Q: What surface does this minibinder cover on Protein SCO1/2 from Thiohalomonas denitrificans?

The target: MRTALATFLVLLTGVGMLWTATDGARAFTTEGARRLDIRESPRPVPALILQDHTGSRFGLERFRGSWVVLDFIYTRCADLCITAGNTLSEIRDGLPDKRLGRDVSLLSISFDPTHDQLPQLEYYARRYRAHADHWSIARTSEPDRLPALLDTFGVTVIPDGWGGYEHNAAMYVIDPGGRLVAIFDYDDPSAVLVFLEGRP

The starting binder: SEEERIERRERLRQLQPTVNTIRRLMEKHGVDDEQMLRDFREVQEALAAAEEDPEVSVEELQRQIRAFIRALLREIQRRQ

In silico complex, binder last:
């Protein structure tokens, strides 16, 4: 009786310590473990030159000193990009005016820069009313550097054989130091807004 | 019609690069789950069947390949 109780208590203590050390059940999945690792050990974002839907050219370092909420898109995408665009619109509308375009910027980067030229980016921006003072719809002028960027964010892109792509969509947060610090589901604007709350 | 046969052949031909990308990603990420390997073999067999038999639905093949791609993306994400 006492030995069984002691063994049970030791096991409960070990499970409890593992649970608190792994942020509950989130660490049991590989994706949950990856998102936890990024929160605890943020990843430096590689340099990349972008061109946004207004034709403005800039490097990612332009955003130093600001928070960036980022997604990856392609303009011919129908279902996932509609949801992701709506999520970024909700985040835009949920941010205080003194933060939006000040210390928080929105950024959508195309992973299909050959097809996504300025007219396509402009059309996408118009659809979501993305104004470049707070939300850039961009492609890279350095396509050879795009794979390294996607790898840092853990983005996989698979051509579907019919002119489109499948990819693992998410919302990413880059801190003012230029590091990837958080990943959220692509359909959860509230999680992003809560994360940004109280973070200047 | 002849136009329909030409279009069908072209649609099927465009799927081989997708199959090659899938294989490469499964190798890169070590995706060796028995069910995933069976499902990939079924995709390859379905494509081969569609190439030989015009009665095989290209639309159904497309749905099958897309479903597999989405499952593969979830598995790769799980492994990252």
């Amino acid at each position: 009786m006492r030995t069984a109780l002691a063994t049970f208590l030791v096991l409960l203590t070990g499970v409890g310590m593992l649970w608190t050390a792994t942020d509950g059940a989130r660490a049991f999945t590989t994706e949950g473990a990856r998102r936890l690792d990024i929160r605890e050990s943020p990843r430096p974002v590689p340099a990349l030159i972008l061109q946004d839907h207004t034709g403005s050219r800039f490097g990612l370092e332009r955003f130093r000193g600001s928070w960036v909420v980022l997604d990856f898109i392609y303009t011919r995408c129908a279902d996932l990009c509609i949801t992701a665009g709506n999520t970024l619109s909700e985040i835009r509308d949920g941010l205080p005016d003194k933060r939006l375009g000040r210390d928080v910027s929105l950024l959508s980067i195309s992973f299909d820069p050959t097809h996504d030229q300025l007219p396509q980016l402009e059309y996408y921006a118009r659809r979501y009313r993305a104004h470049a003072d707070h939300w850039s719809i961009a492609r890279t002028s350095e396509p050879d550097r795009l794979p390294a960027l996607l790898d840092t964010f853990g983005v996989t892109v698979i051509p579907d054989g019919w002119g489109g792509y499948e990819h693992n969509a998410a919302m990413y947060v880059i801190d003012p130091g230029g590091r990837l610090v958080a990943i959220f589901d692509y359909d959860d604007p509230s999680a992003v807004l809560v994360f940004l709350e109280g973070r200047p | 019609s002849e136009e329909e046969r030409i279009e069908r052949r072209e649609r099927l031909r465009q799927l081989q690069p997708t199959v090659n990308t899938i294989r490469r990603l499964m190798e890169k990420h070590g995706v060796d789950d028995e069910q995933m390997l069976r499902d990939f073999r079924e995709v390859q067999e379905a494509l081969a069947a569609a190439e030989e038999d015009p009665e095989v639905s290209v639309e159904e093949l497309q749905r099958q390949i897309r479903a597999f791609i989405r499952a593969l993306l979830r598995e790769i994400q799980r492994r990252q």

A: It covers target strand residues I158, P159, E166 and H167, nearby loops including W162 and N168, and helical T30, E31 and R34, mainly using binder helices 1 and 3. All structures and binding outcomes here are computed predictions, not measurements.

Q: The first candidate has R11->T in helix 1, with R70->Y and R79->G in helix 3. R70 forms a salt bridge with target E166, R79 grazes target T30, and R11 has no regular partner. What happens?

A: Predicted binding is greatly reduced, with no reliable placement on the target. Losing the salt bridge may contribute, as may helix-weakening glycine.

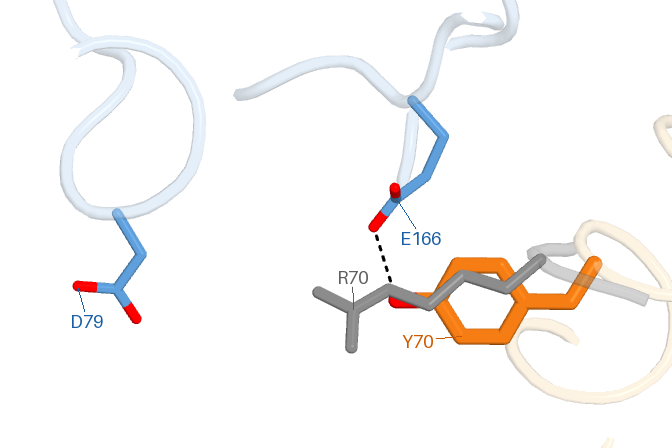
R70->Y near target D79 and E166, with the old side chain gray, the new orange and target residues blue. In every panel, a dashed line is a polar contact in that particular model; the description keeps to bonds found in a majority of the models.

Q: What about I69->W and Q80->N? I69 in helix 3 rests against target I158 and E166, and terminal Q80 against target R34 and G154.

A: Predicted binding is sharply reduced, and the arrangement is uncertain. Tryptophan may be too bulky, or asparagine too short.

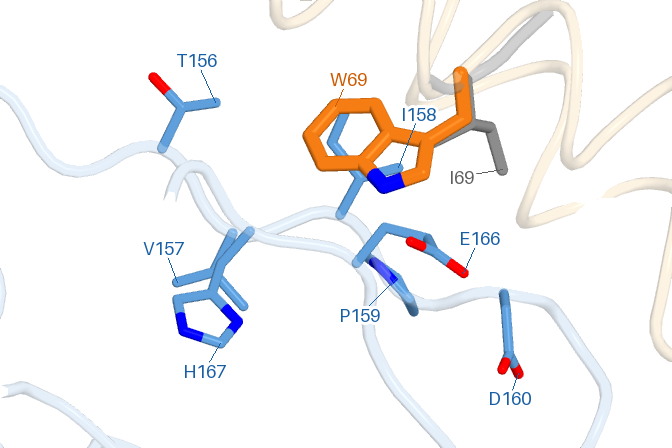
I69->W overlaid on the earlier pose, near target I158 and E166.

Q: And L72->E, L73->S and R79->S in helix 3? L73 contacts target T156, I158, E166 and H167, while L72 and R79 only brush the target.

A: Predicted binding is much reduced, and no convincing complex emerges. Polar replacements for the leucines plausibly strip away hydrophobic packing.

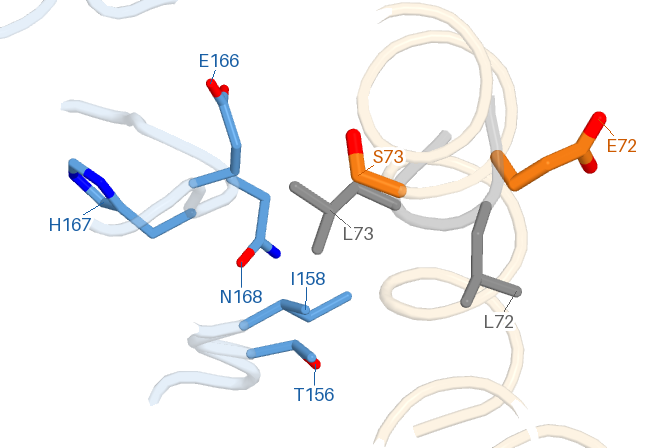
L73->S and L72->E overlaid on the earlier pose, near target T156, I158 and H167.

Q: Suppose L73->P alters that same spot, alongside R78->A, where arginine touches target T30 and hydrogen-bonds to it through its backbone?

A: The reduction in predicted binding is large, again without a dependable pose. Proline probably disrupts helix 3, though neither mutation is isolated.

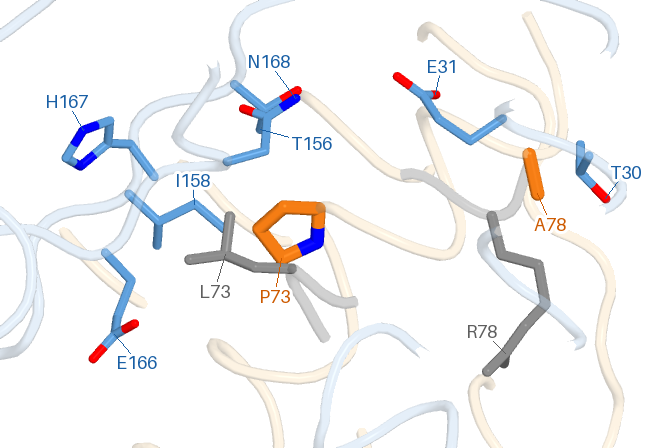
L73->P and R78->A near target T30, I158 and H167.

Q: How do V58->L and Q77->N fare in helix 3? V58 lacks a steady contact, and Q77 hydrogen-bonds to target E31 and N168.

A: Predicted binding is improved, so this replaces the start as the working design. N77 keeps target N168 but leaves E31, and L58 gains no steady partner. These contacts don't explain the gain.

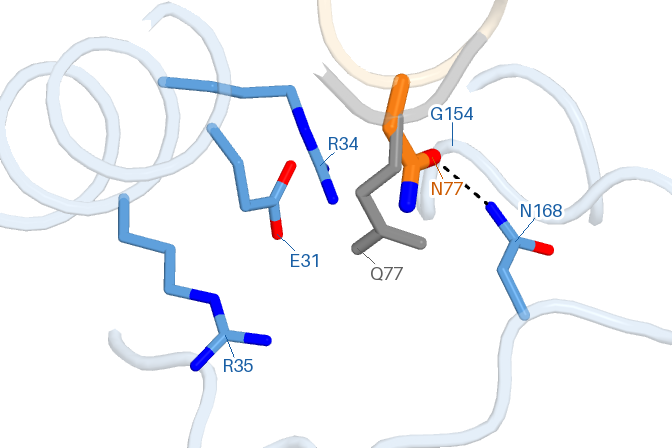
Q77->N near target E31 and N168.

Q: What follows from L25->M in helix 1 plus Q80->E? L25 lies against target T156 and I158. Q80 touches target R34 and now hydrogen-bonds to the G154 backbone.

A: Predicted binding is greatly reduced. M25 retains only target I158, and E80 just skims target G154. Glutamate's side chain cannot donate glutamine's hydrogen bond, which may matter.

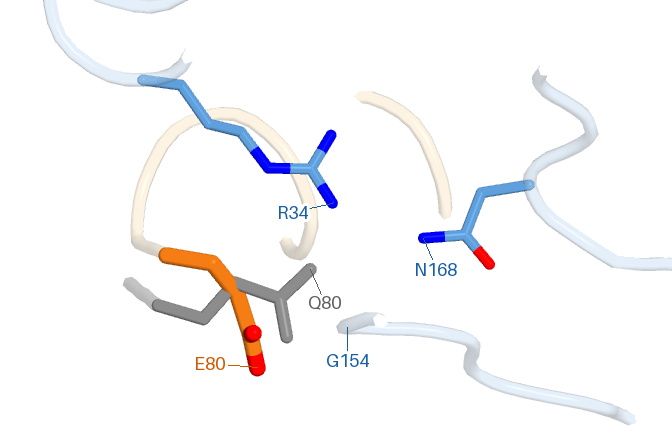
Q80->E near target R34 and G154.

Q: And I69->L with N77->Y, where I69 meets target I158 and E166, and N77 bonds to target N168?

A: This pair strongly reduces predicted binding. Yet L69 adds target D160, and Y77 adds target E31, R34 and G154. Binder T21 loses target P159, so the new shapes may disturb the fit.

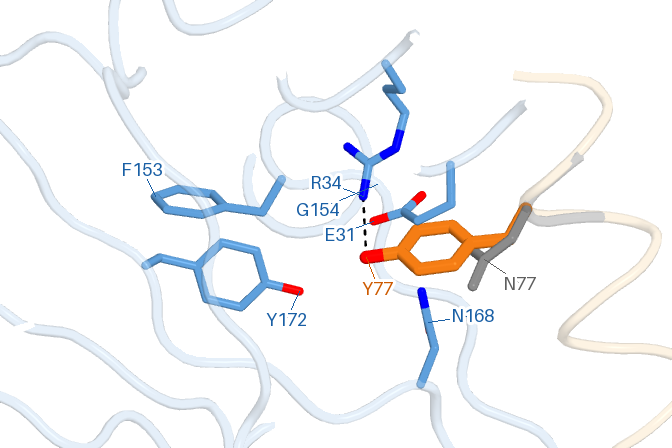
N77->Y near target E31, R34, G154 and N168.

Q: What of L72->V and Q80->N? L72 grazes target I158, while Q80 holds target R34 and G154.

A: Predicted binding is heavily reduced. V72 has no steady contact, and N80 loses the bond to target G154, perhaps because its amide falls short.

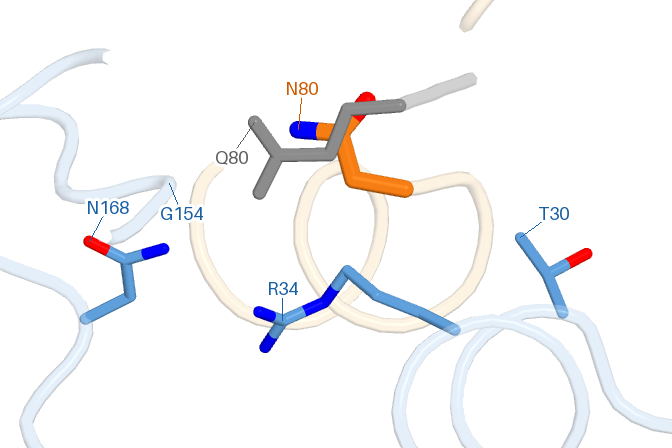
Q80->N near target T30, R34 and G154.

Q: How about Q62->A and L73->I? Q62 in helix 3 leans on target W162, and L73 occupies the patch around target I158.

A: Predicted binding is about unchanged, so the working design stays. A62 still touches target W162, and I73 adds target N168. Elsewhere, binder K28 gains a salt bridge to target D151, while binder L25 loses target T156. Isoleucine seems an adequate hydrophobic substitute.

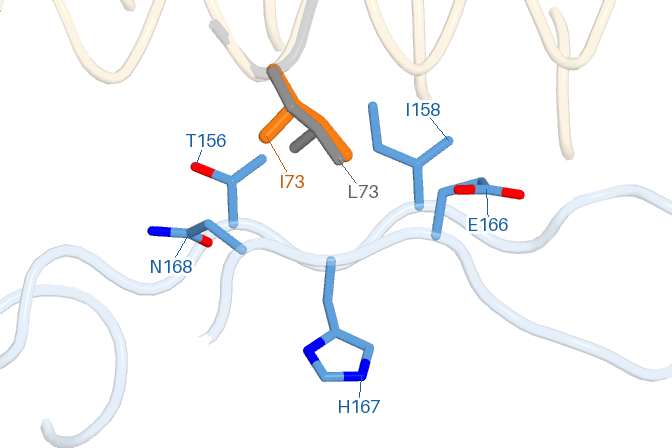
L73->I near target I158, H167 and N168.

Q: And I69->G with R70->K, replacing the residue over target I158 and a salt bridge to target E166?

A: Predicted binding holds roughly level, and neither is kept. G69 hardly reaches target I158, and K70 touches target E166 without the bridge. New contacts, binder R11 with target W162 and binder I22 with target I158, may compensate.

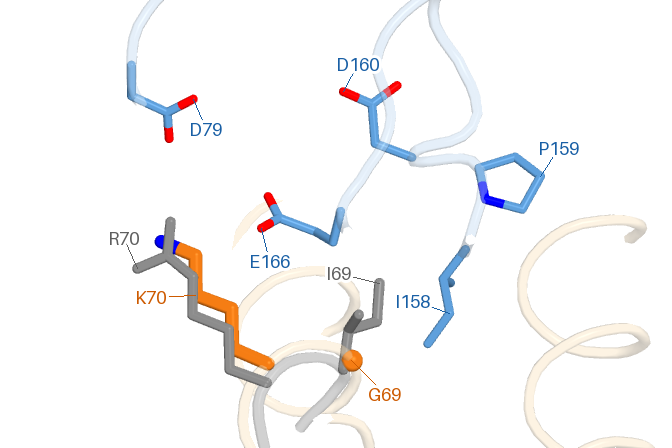
I69->G and R70->K near target I158 and E166.

Q: Another candidate combines T18->R, Q62->M and R66->Y. T18 in helix 1 hydrogen-bonds to the target backbone at P159 and G161. In helix 3, Q62 touches target W162 and R66 forms a salt bridge with target E166. The result?

A: Predicted binding is greatly reduced, and the binder shifts. M62 keeps target W162, R18 bonds only to target P159, and Y66 trades the bridge for target P159 and D160. Added bulk may displace helix 1, whose L15 loses its contacts.

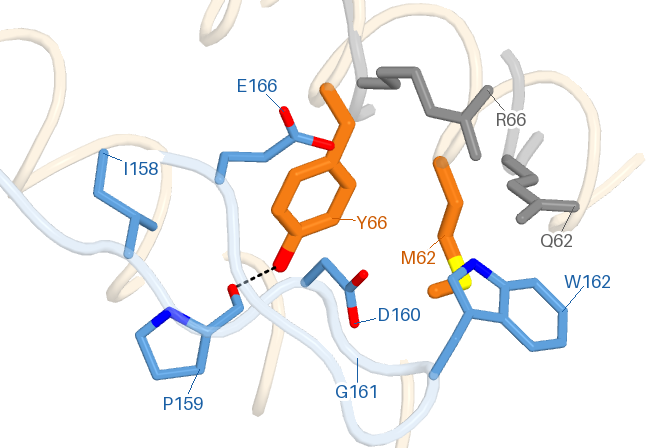
R66->Y and Q62->M near target P159, D160, W162 and E166.

Q: What if T18->S changes that backbone-binding threonine, and N77->D changes the partner of target N168?

A: Predicted binding is improved, and both enter the working design. S18 preserves both hydrogen bonds, while D77 keeps target N168 and adds a salt bridge to target R34. That charge pairing may help, though serine could contribute too.

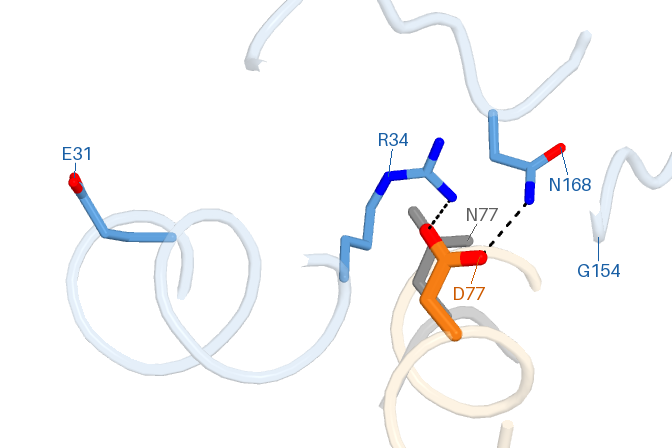
N77->D near target E31, R34 and N168.

Q: And Q14->M with D77->I? Q14 in helix 1 brushes target G161, and D77 engages target R34 and N168.

A: They reduce predicted binding substantially. M14 has no steady partner, and I77 merely rests on target N168. Losing the hydrogen bond and salt bridge is a likely cost.

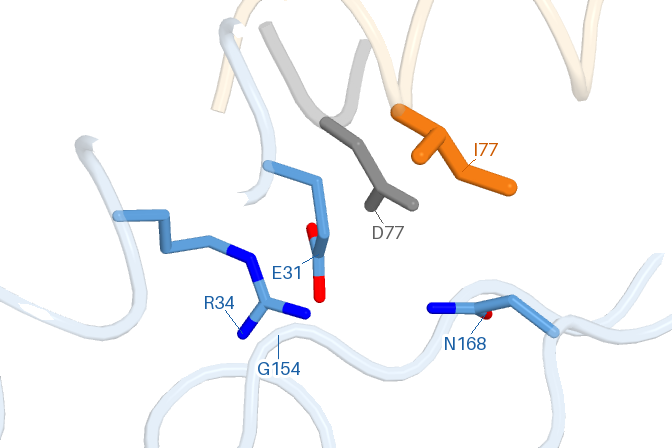
D77->I near target R34 and N168.

Q: What do L15->M, E60->A and Q62->H do? L15 contacts target G161 and W162, Q62 also meets W162, and E60 in helix 3 has no regular partner.

A: They improve predicted binding and are carried forward. M15 and H62 retain those contacts, A60 makes none, and binder L58 now reaches target W162. Fuller packing around that aromatic ring may be responsible.

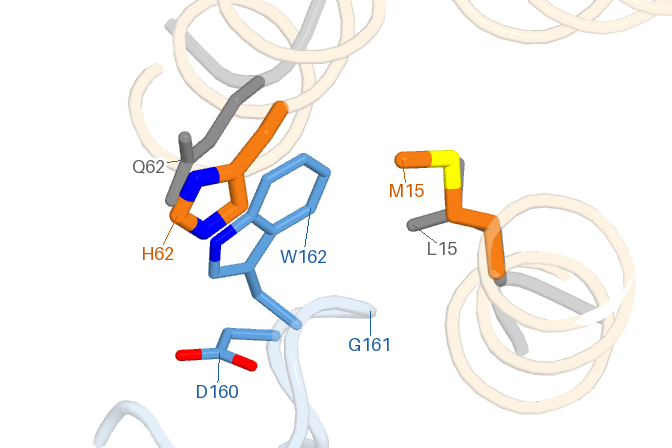
L15->M and Q62->H near target G161 and W162.

Q: How about T21->S and A49->E? T21 in helix 1 sits against target I158 and P159, while A49 in helix 2 lacks steady contact.

A: Predicted binding is essentially unchanged, so neither is adopted. S21 only grazes that pair and E49 finds no partner, suggesting threonine's methyl group matters little.

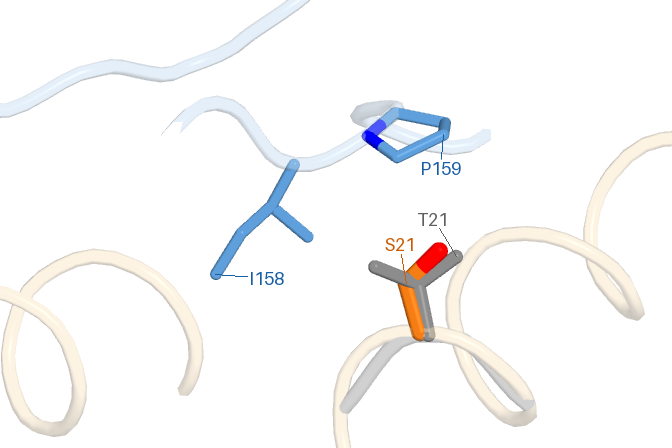
T21->S near target I158 and P159, with the old binder overlaid on the new pose.

Q: And E59->Q with I65->R in helix 3? E59 lies against target W162, and I65 lightly touches target D160.

A: Predicted binding is sharply reduced. Q59 scarcely meets target W162, R65 skims target D160 and G161, and binder S18 loses both hydrogen bonds. The long arginine may unsettle the fit against this loop.

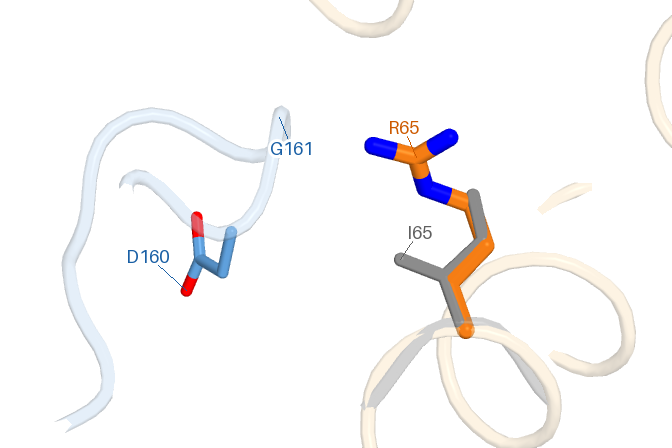
I65->R near target D160 and G161, with the old binder overlaid on the new pose.

Q: Which design is best overall?

A: The one carrying L15->M, T18->S, V58->L, E60->A, Q62->H and Q77->D: SEEERIERRERLRQMQPSVNTIRRLMEKHGVDDEQMLRDFREVQEALAAAEEDPEVSLEALHRQIRAFIRALLREIDRRQ

Its predicted binding is greatly improved over the start, with a confidently modeled interface. Here D77 still bonds to target N168, but lacks the R34 bridge and sits near the target's like-charged E31, so that bridge is uncertain.

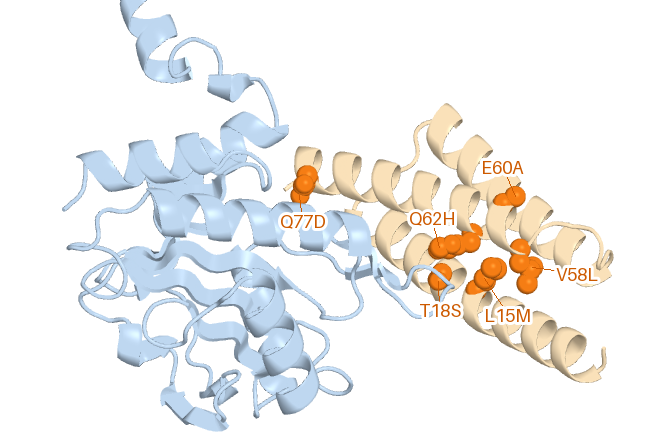
The final complex, with the target pale blue, the binder pale orange and changed side chains as orange spheres.

Q: What does this target want from a binder?

A: The predictions favor aliphatic side chains at binder 25 and 73 over target T156 and I158, and packing from M15, L58, E59 and H62 around target W162. They also favor a small hydroxyl at 18 for the target backbone, a short polar residue at 77 for target N168, and glutamine at 80 for target G154. Binder R66 and R70 pair with target E166, although the R70 bridge appears dispensable.

Because mutations come in groups, individual blame is tentative, but the predictions argue against serine or proline at 73, tryptophan at 69, arginine at 18 or 65, tyrosine or isoleucine at 77, and asparagine or glutamate at 80.